Client: The target is a SnoaL-like domain-containing protein from Novosphingobium. Its site is largely helical, with flanking loops, and mixes hydrophobic and charged side chains.

Target sequence: MTTNKDRALEACRLLSERDLDTMFAAFAEDGTWTMPYLPDRFAFAGERDKTAMRELLDGFLGGFEHFEFHVEQAVADGDTVAILGKSYGIGPRSAIYRNTYHLFFTYRDGVLLKVRELFDPYQVEAYVAQVEAQAA

Starting nanobody, numbered sequentially along its chain: DVQLQASGGGSVQAGGSLRLSCVASQNISNILLMGWYRQVPGSQRERVALIFVFYIKLAGSVEGRFTISRDNAKNSIYLQMNNLKPEDSAVYYCRALGKDSYWGQGTQVTVSS

Modelled complex:
């Protein structure tokens, strides 16, 4: 029997492989993905529907020559799964992206309904600075 | 190769507004970093605004006055420039950074007192 913890771990594996078609097929049509930051401070802040979040991930992950996402710990309670994770990516001209993540997955009858994501915005800034500085 | 076409420059009085547009020849959904830079004669190009998928950074001197935005359906980025000052006078260039780096042609902005 597939548990919600099993489903969340599979979503993270698919993210690591950048198989977004398969990952998003398991996401509810009315599902949402939230990055709960101050919107006047961070352009990524807010709640996105399935289509908008797919576009964001396509753009962000598509720029990596290499990308990995690793689950460090997963804790499940009923319809929720909390993930502690890390990413490692190699972007243009050997720019390195590393980040740490707290992902909170909420399921409805075994279908992913909500994701709440926190990460380190300074690691995004550091990566952007590398991409800009290493450009000819 | 990605070709970038910048437009929207012109002359304006101090306190005025201009909107710059940059249209890419290819789908920009896969271009991680785009931005606006400016240059006065005798100086290096300086960063004005960056947009990186879900991340935006503005130069301190334009924060609160300028806004960068991105429209993937139109393969475009924009720079809305409000409350313009004479020191904003420069040639403005858009840039795309992905696997390679591409620059648009400049568009002149002139702000008179």
């Amino acid at each position: 029997m597939t548990t919600n913890k099993d489903r969340a771990l599979e979503a993270c594996r698919l993210l690591s492989e950048r198989d977004l078609d398969t990952m998003f097929a398991a996401f509810a049509e009315d599902g949402t993905w939230t990055m709960p930051y101050l919107p006047d401070r961070f352009a990524f802040a807010g709640e996105r529907d399935k289509t908008a979040m797919r576009e964001l991930l396509d753009g962000f992950l598509g720029g990596f020559e290499h990308f990995e996402f690793h689950v460090e710990q997963a804790v499940a309670d009923g319809d929720t799964v909390a993930i502690l994770g890390k990413s490692y990516g190699i972007g243009p001209r050997s720019a390195i992206y590393r980040n740490t993540y707290h992902l909170f997955f909420t399921y409805r009858d075994g279908v992913l309904l909500k994701v709440r994501e926190l990460f380190d915005p300074y690691q995004v800034e550091a990566y952007v600075a590398q991409v800009e500085a290493q450009a000819a | 190769d990605v070709q970038l076409q910048a437009s929207g420059g012109g002359s304006v009085q101090a306190g005025g507004s201009l909107r710059l547009s940059c249209v890419a020849s290819q789908n920009i959904s896969n271009i991680l970093l785009m931005g606006w830079y400016r240059q006065v004669p005798g100086s290096q190009r300086e960063r004005v605004a960056l947009i990186f998928v879900f991340y935006i950074k503005l130069a301190g001197s334009v924060e609160g006055r300028f806004t960068i935005s991105r429209d993937n359906a139109k393969n475009s980025i924009y720079l809305q420039m409000n409350n313009l000052k004479p020191e904003d006078s420069a040639v403005y260039y858009c840039r795309a950074l992905g696997k390679d780096s591409y620059w648009g042609q400049g568009t002149q902005v002139t702000v008179s007192s």

How should I read the comparisons?

Consultant: Every structure and every effect on binding here is computed, not measured. Each mutant is built on and compared with the reference, the best design so far. Substitutions are always in the binder.

Client: What does S29D/N30T/L33Y/Y55L do?

Consultant: In CDR1, S29 grazes target G59, N30 has no steady partner, and L33 lies against target V128, V131 and E132. Y55 in CDR2 covers target V124, E125 and V128. Predicted affinity falls sharply, and no reliable pose emerges. Disturbed packing around target V128 is plausible, but no substitution is isolated.

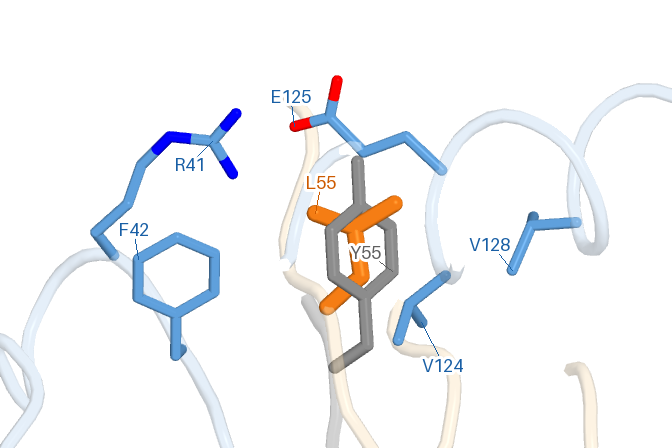
Y55L near target V124, E125 and V128, with the old side chain gray, the new one orange and target residues blue. Throughout, dashed lines are the polar contacts of just the one model drawn; a bond that most other predictions lack is treated as absent in the text.

Client: And K57Y?

Consultant: K57 in CDR2 forms a salt bridge with target E125. The calculation strongly disfavors this mutant and cannot place it confidently. The lost charge or the bulky ring may be responsible.

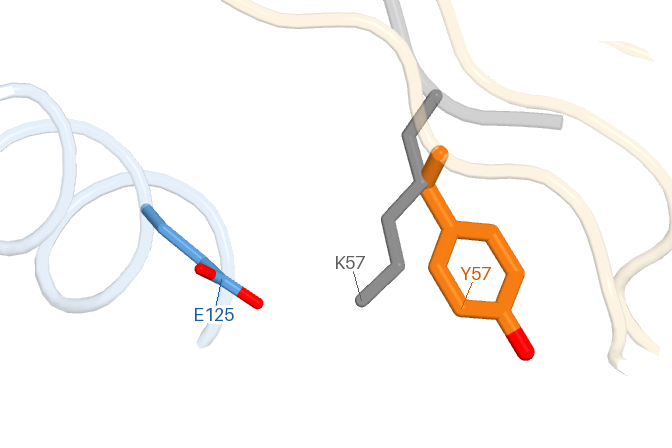
K57Y beside target E125.

Client: What about K57R?

Consultant: This replaces the same partner of target E125 with another cation. Predicted affinity is lower, and the pose is uncertain. Positive charge alone seems insufficient, so lysine's shape may matter.

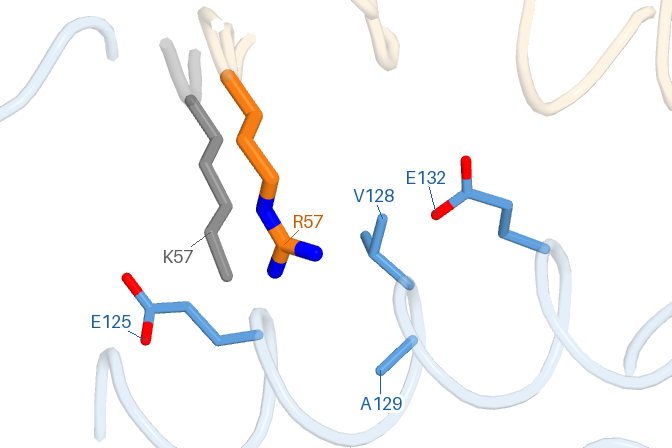
K57R with target E125, V128 and E132.

Client: How does L33Y/L50G/Y55A/R95N fare?

Consultant: L33 and Y55 flank target V128. L50 in CDR2 brushes target V128 and E132, and R95 in CDR3 brushes target E132, A135 and A136. Predicted affinity is much lower, with no dependable pose. Enlarging one side chain while shrinking three probably spoils the fit against that helix.

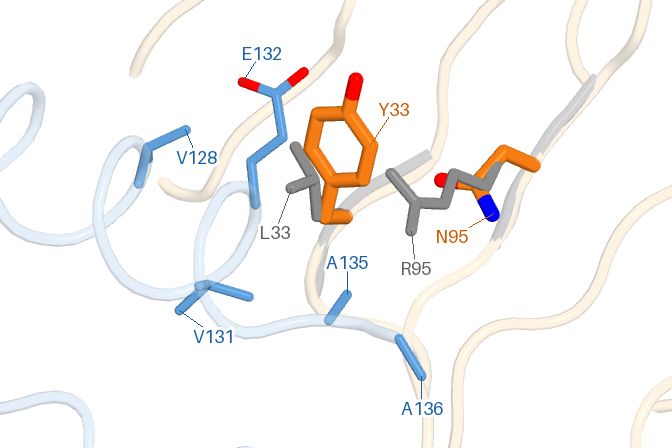
L33Y/R95N overlaid on the reference pose, near target V128, E132 and A135.

Client: What happens with L32A?

Consultant: L32 in CDR1 rests against target G63 and P92. Predicted affinity rises, and this mutant becomes the reference. A32 only skims target G63, so added contact does not explain the gain. Leucine may have crowded this spot.

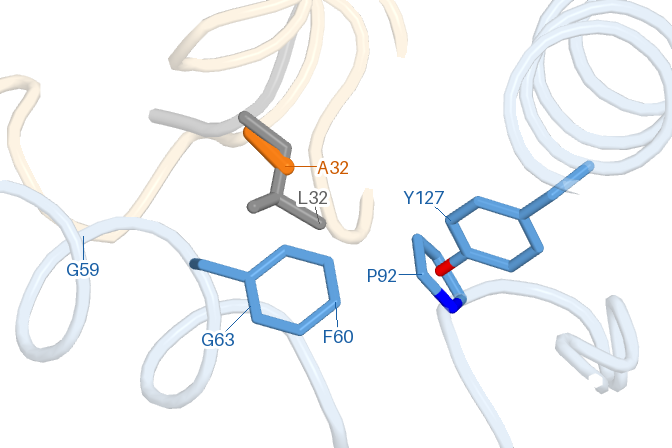
L32A near target G63, P92 and Y127.

Client: And L33R/I56L/K57N/K99D?

Consultant: L33 meets target V128, V131 and E132, I56 in CDR2 touches target A43, and K57 pairs with target E125. The backbone of K99 in CDR3 hydrogen-bonds to target R93. This mutant is heavily disfavored by the calculation. Without a trustworthy pose, placing a charge against valines is only one possible cause.

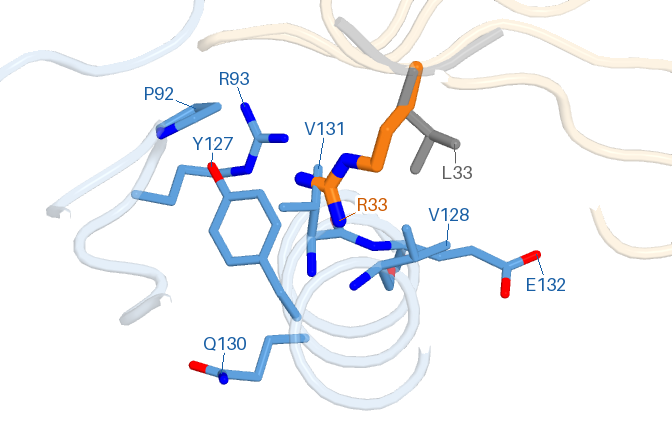
L33R overlaid on the reference pose, with target V128, V131 and E132.

Client: What does Y55K do alone?

Consultant: Y55 spreads its ring over target V124, E125 and V128. Predicted affinity falls steeply, leaving no convincing pose. Lysine could in principle pair with the glutamate, but this patch appears to need the ring's broad surface.

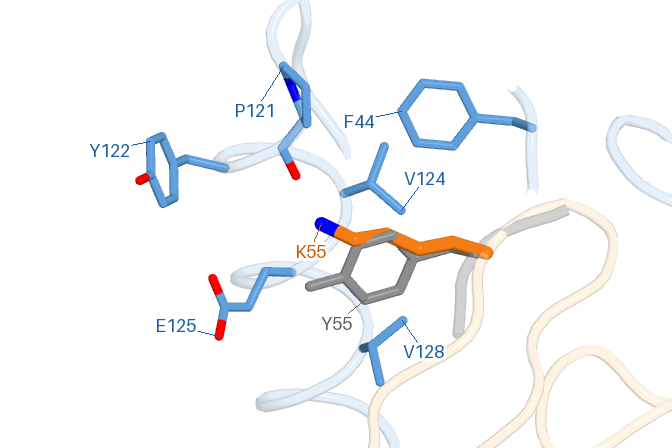
Y55K overlaid on the reference pose, near target F44, V124, E125 and V128.

Client: How about I28L/F52Y/F54A/G98N?

Consultant: I28 in CDR1 has no lasting contact. In CDR2, F52 nestles among target F60, V124, Y127 and V128, while F54 meets target F44, L56, F60 and F119 and shares a backbone hydrogen bond with that F44. The backbone of G98 in CDR3 bonds to target R93. Predicted affinity is lower.

Y52 gains a hydrogen bond to target Y127 but leaves V124. A54 keeps only packing with target F44, N98 loses the backbone bond, and L28 stays uninvolved. The new bond may not repay these losses.

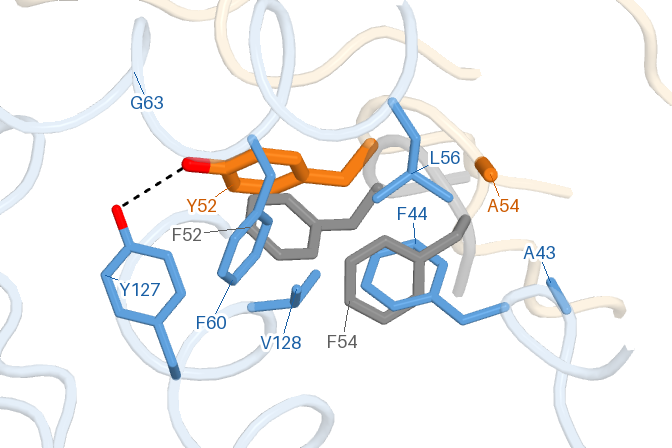
F52Y/F54A among target F44, L56, F60 and Y127.

Client: What about S29Q/F54A/L97I/S101T?

Consultant: S29 grazes target G59, and F54 occupies the hydrophobic patch around target F44. In CDR3, L97 leans on target E132 and S101 brushes target A135. The calculation favors this mutant, making it the reference.

I97 reaches target V131, E132 and A135, A54 sits against target A43 and F44, and Q29 and T101 make only light contacts. Binder L50 and Y55 gain packing on target E132 and F44 respectively, while I56 leaves target A43 and K57 loses its salt bridge. Broader packing elsewhere may offset the missing ring, though no single substitution can take credit.

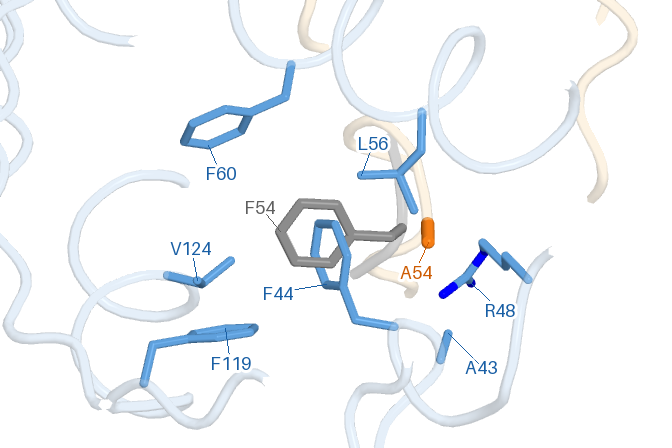
F54A with target A43, F44, L56 and F60.

Client: And A32S?

Consultant: A32 just reaches target G63. Predicted affinity is essentially unchanged, so the reference keeps alanine. S32 makes the same faint contact. The binder backbone at G98 and K99 regains hydrogen bonds to target R93, while I97 leaves target V131. Either small side chain seems acceptable.

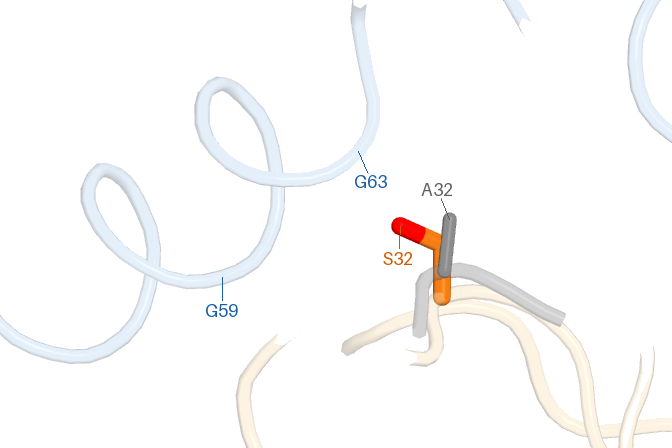
A32S beside target G59 and G63.

Client: How does Q29H/Y55N/R95V/G98A compare?

Consultant: Q29 skims target D58 and G59, and Y55 covers target F44, V124, E125 and V128. R95 hydrogen-bonds to the backbone of target A135, and G98 brushes target P92 and R93. Predicted affinity is far lower.

N55 packs only against target A43, V95 has no steady contact, and H29 and A98 remain peripheral. Target E132 gains a salt bridge with binder K57 but loses its hydrogen bond to framework Y37. Losing the ring at 55 probably contributes, as Y55K suggests.

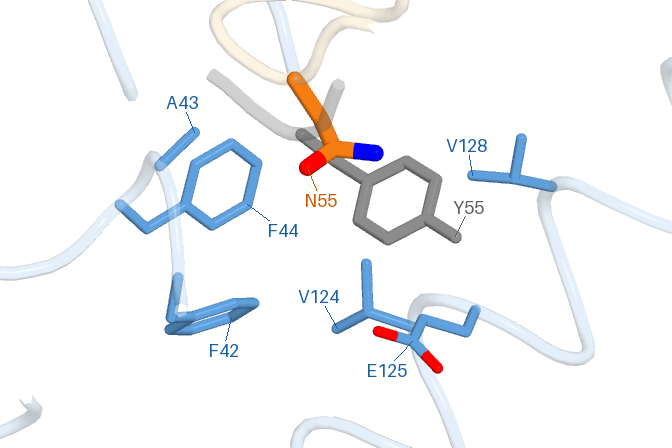
Y55N near target A43, F44, V124 and V128.

Client: What does F52L/A54G/Y55D/G98N do?

Consultant: F52, A54 and Y55 together cover the target surface around F44, F60, V124 and V128, while G98 lightly meets target P92 and R93. The mutant is strongly disfavored by the calculation, and its placement is unresolved. Removing two rings and putting an acid near target E125 could both hurt.

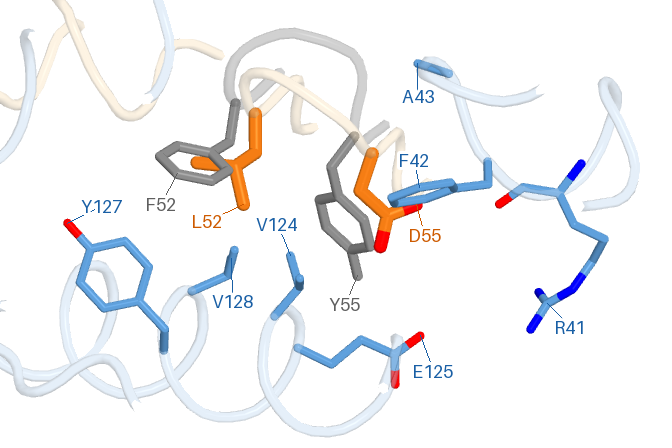
F52L/Y55D with target V124, E125, Y127 and V128.

Client: And I31F?

Consultant: I31 in CDR1 has no steady contact with the target. Predicted affinity rises greatly, and this becomes the reference. F31 itself only grazes target G59 and G63. However, binder Q29 now packs against target G59 and hydrogen-bonds to the backbone of target E55, and framework N72 also bonds to that glutamate. I97 loses its packing with target E132. The ring may act indirectly by settling CDR1, since its own contacts explain little.

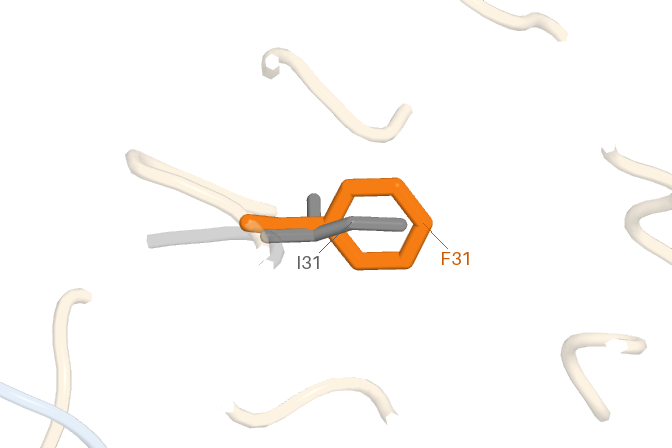
I31F, with no target residue close enough to be drawn.

Client: What about A32V/L50G/A54F/T101Q?

Consultant: In this reference, A32 rests on target P92, L50 on target E132, and A54 on target A43 and F44. T101 brushes target R93, A135 and A136. Predicted affinity falls a long way.

V32 and F54 touch more of the target, G50 loses contact, and Q101 stays marginal. Binder K57 regains its salt bridge, but Q29 loses its hold on target E55 and G59, and V53 leaves target F44. Added bulk may shift the binder, or glycine may loosen CDR2.

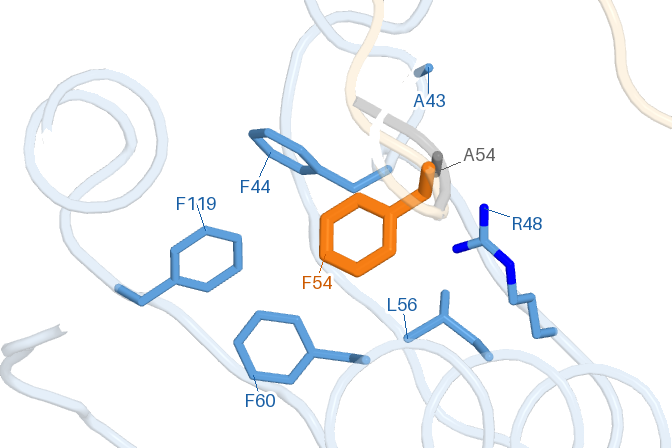
A54F among target A43, F44, L56 and F60.

Client: How does T101I fare?

Consultant: T101 sits loosely by target R93, A135 and A136. Predicted affinity holds about level, so threonine stays. I101 packs against target R93 and A135, but binder R47 and Y55 lose some packing, and R95 loses a hydrogen bond to target A136. These changes may cancel.

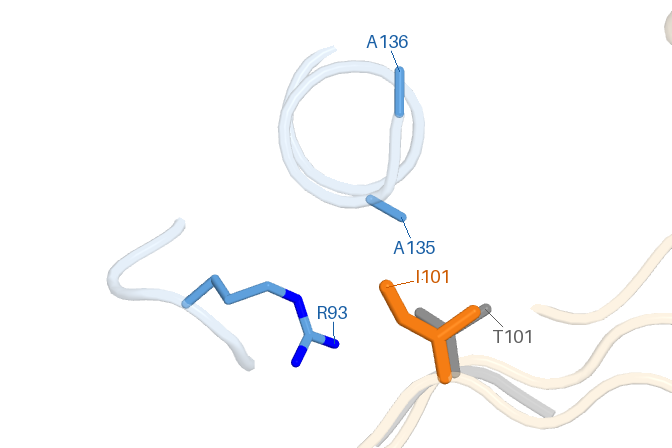
T101I near target R93, A135 and A136.

Client: Which design is best overall?

Consultant: It carries S29Q/I31F/L32A/F54A/L97I/S101T. Its predicted affinity is much higher than the starting nanobody's, and its interface is modelled with confidence.

Final sequence: DVQLQASGGGSVQAGGSLRLSCVASQNIQNFALMGWYRQVPGSQRERVALIFVAYIKLAGSVEGRFTISRDNAKNSIYLQMNNLKPEDSAVYYCRAIGKDTYWGQGTQVTVSS

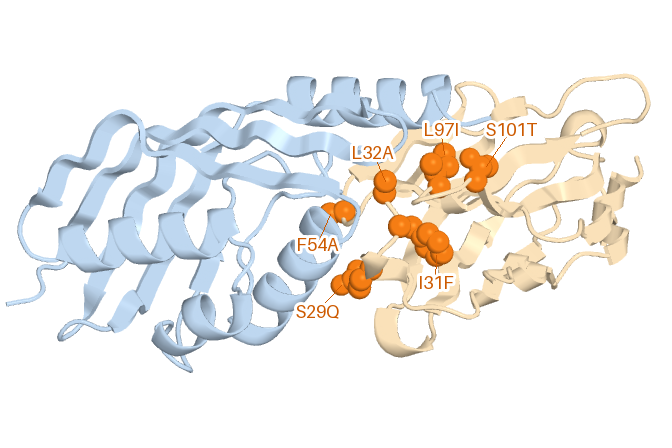
The final complex, with the target pale blue, the binder pale orange and side chains differing from the start as orange spheres.

Client: So what does this target want from a binder?

Consultant: The predictions favor a hydrophobic core of binder L33, F52, V53 and Y55 against target F44, F60 and the helix spanning V124 to V131, with L50 and I97 alongside. Polar contacts surround it: framework Y37 and R47 meet target E132, binder Q29 and N72 meet target E55, and CDR3 bonds to target R93 and A136.

They also favor phenylalanine at binder position 31 and a small residue at 32. Alanine can serve at 54, and 101 accepts threonine or isoleucine. Lysine at 57 is preferred over tyrosine or arginine, although its salt bridge is absent from the best design.

They argue against replacing Y55 and, less directly, against large residues at 33 or glycine at 50, which appear only in combinations. Extra contact at one position does not raise predicted affinity reliably, so judge each substitution across the whole interface.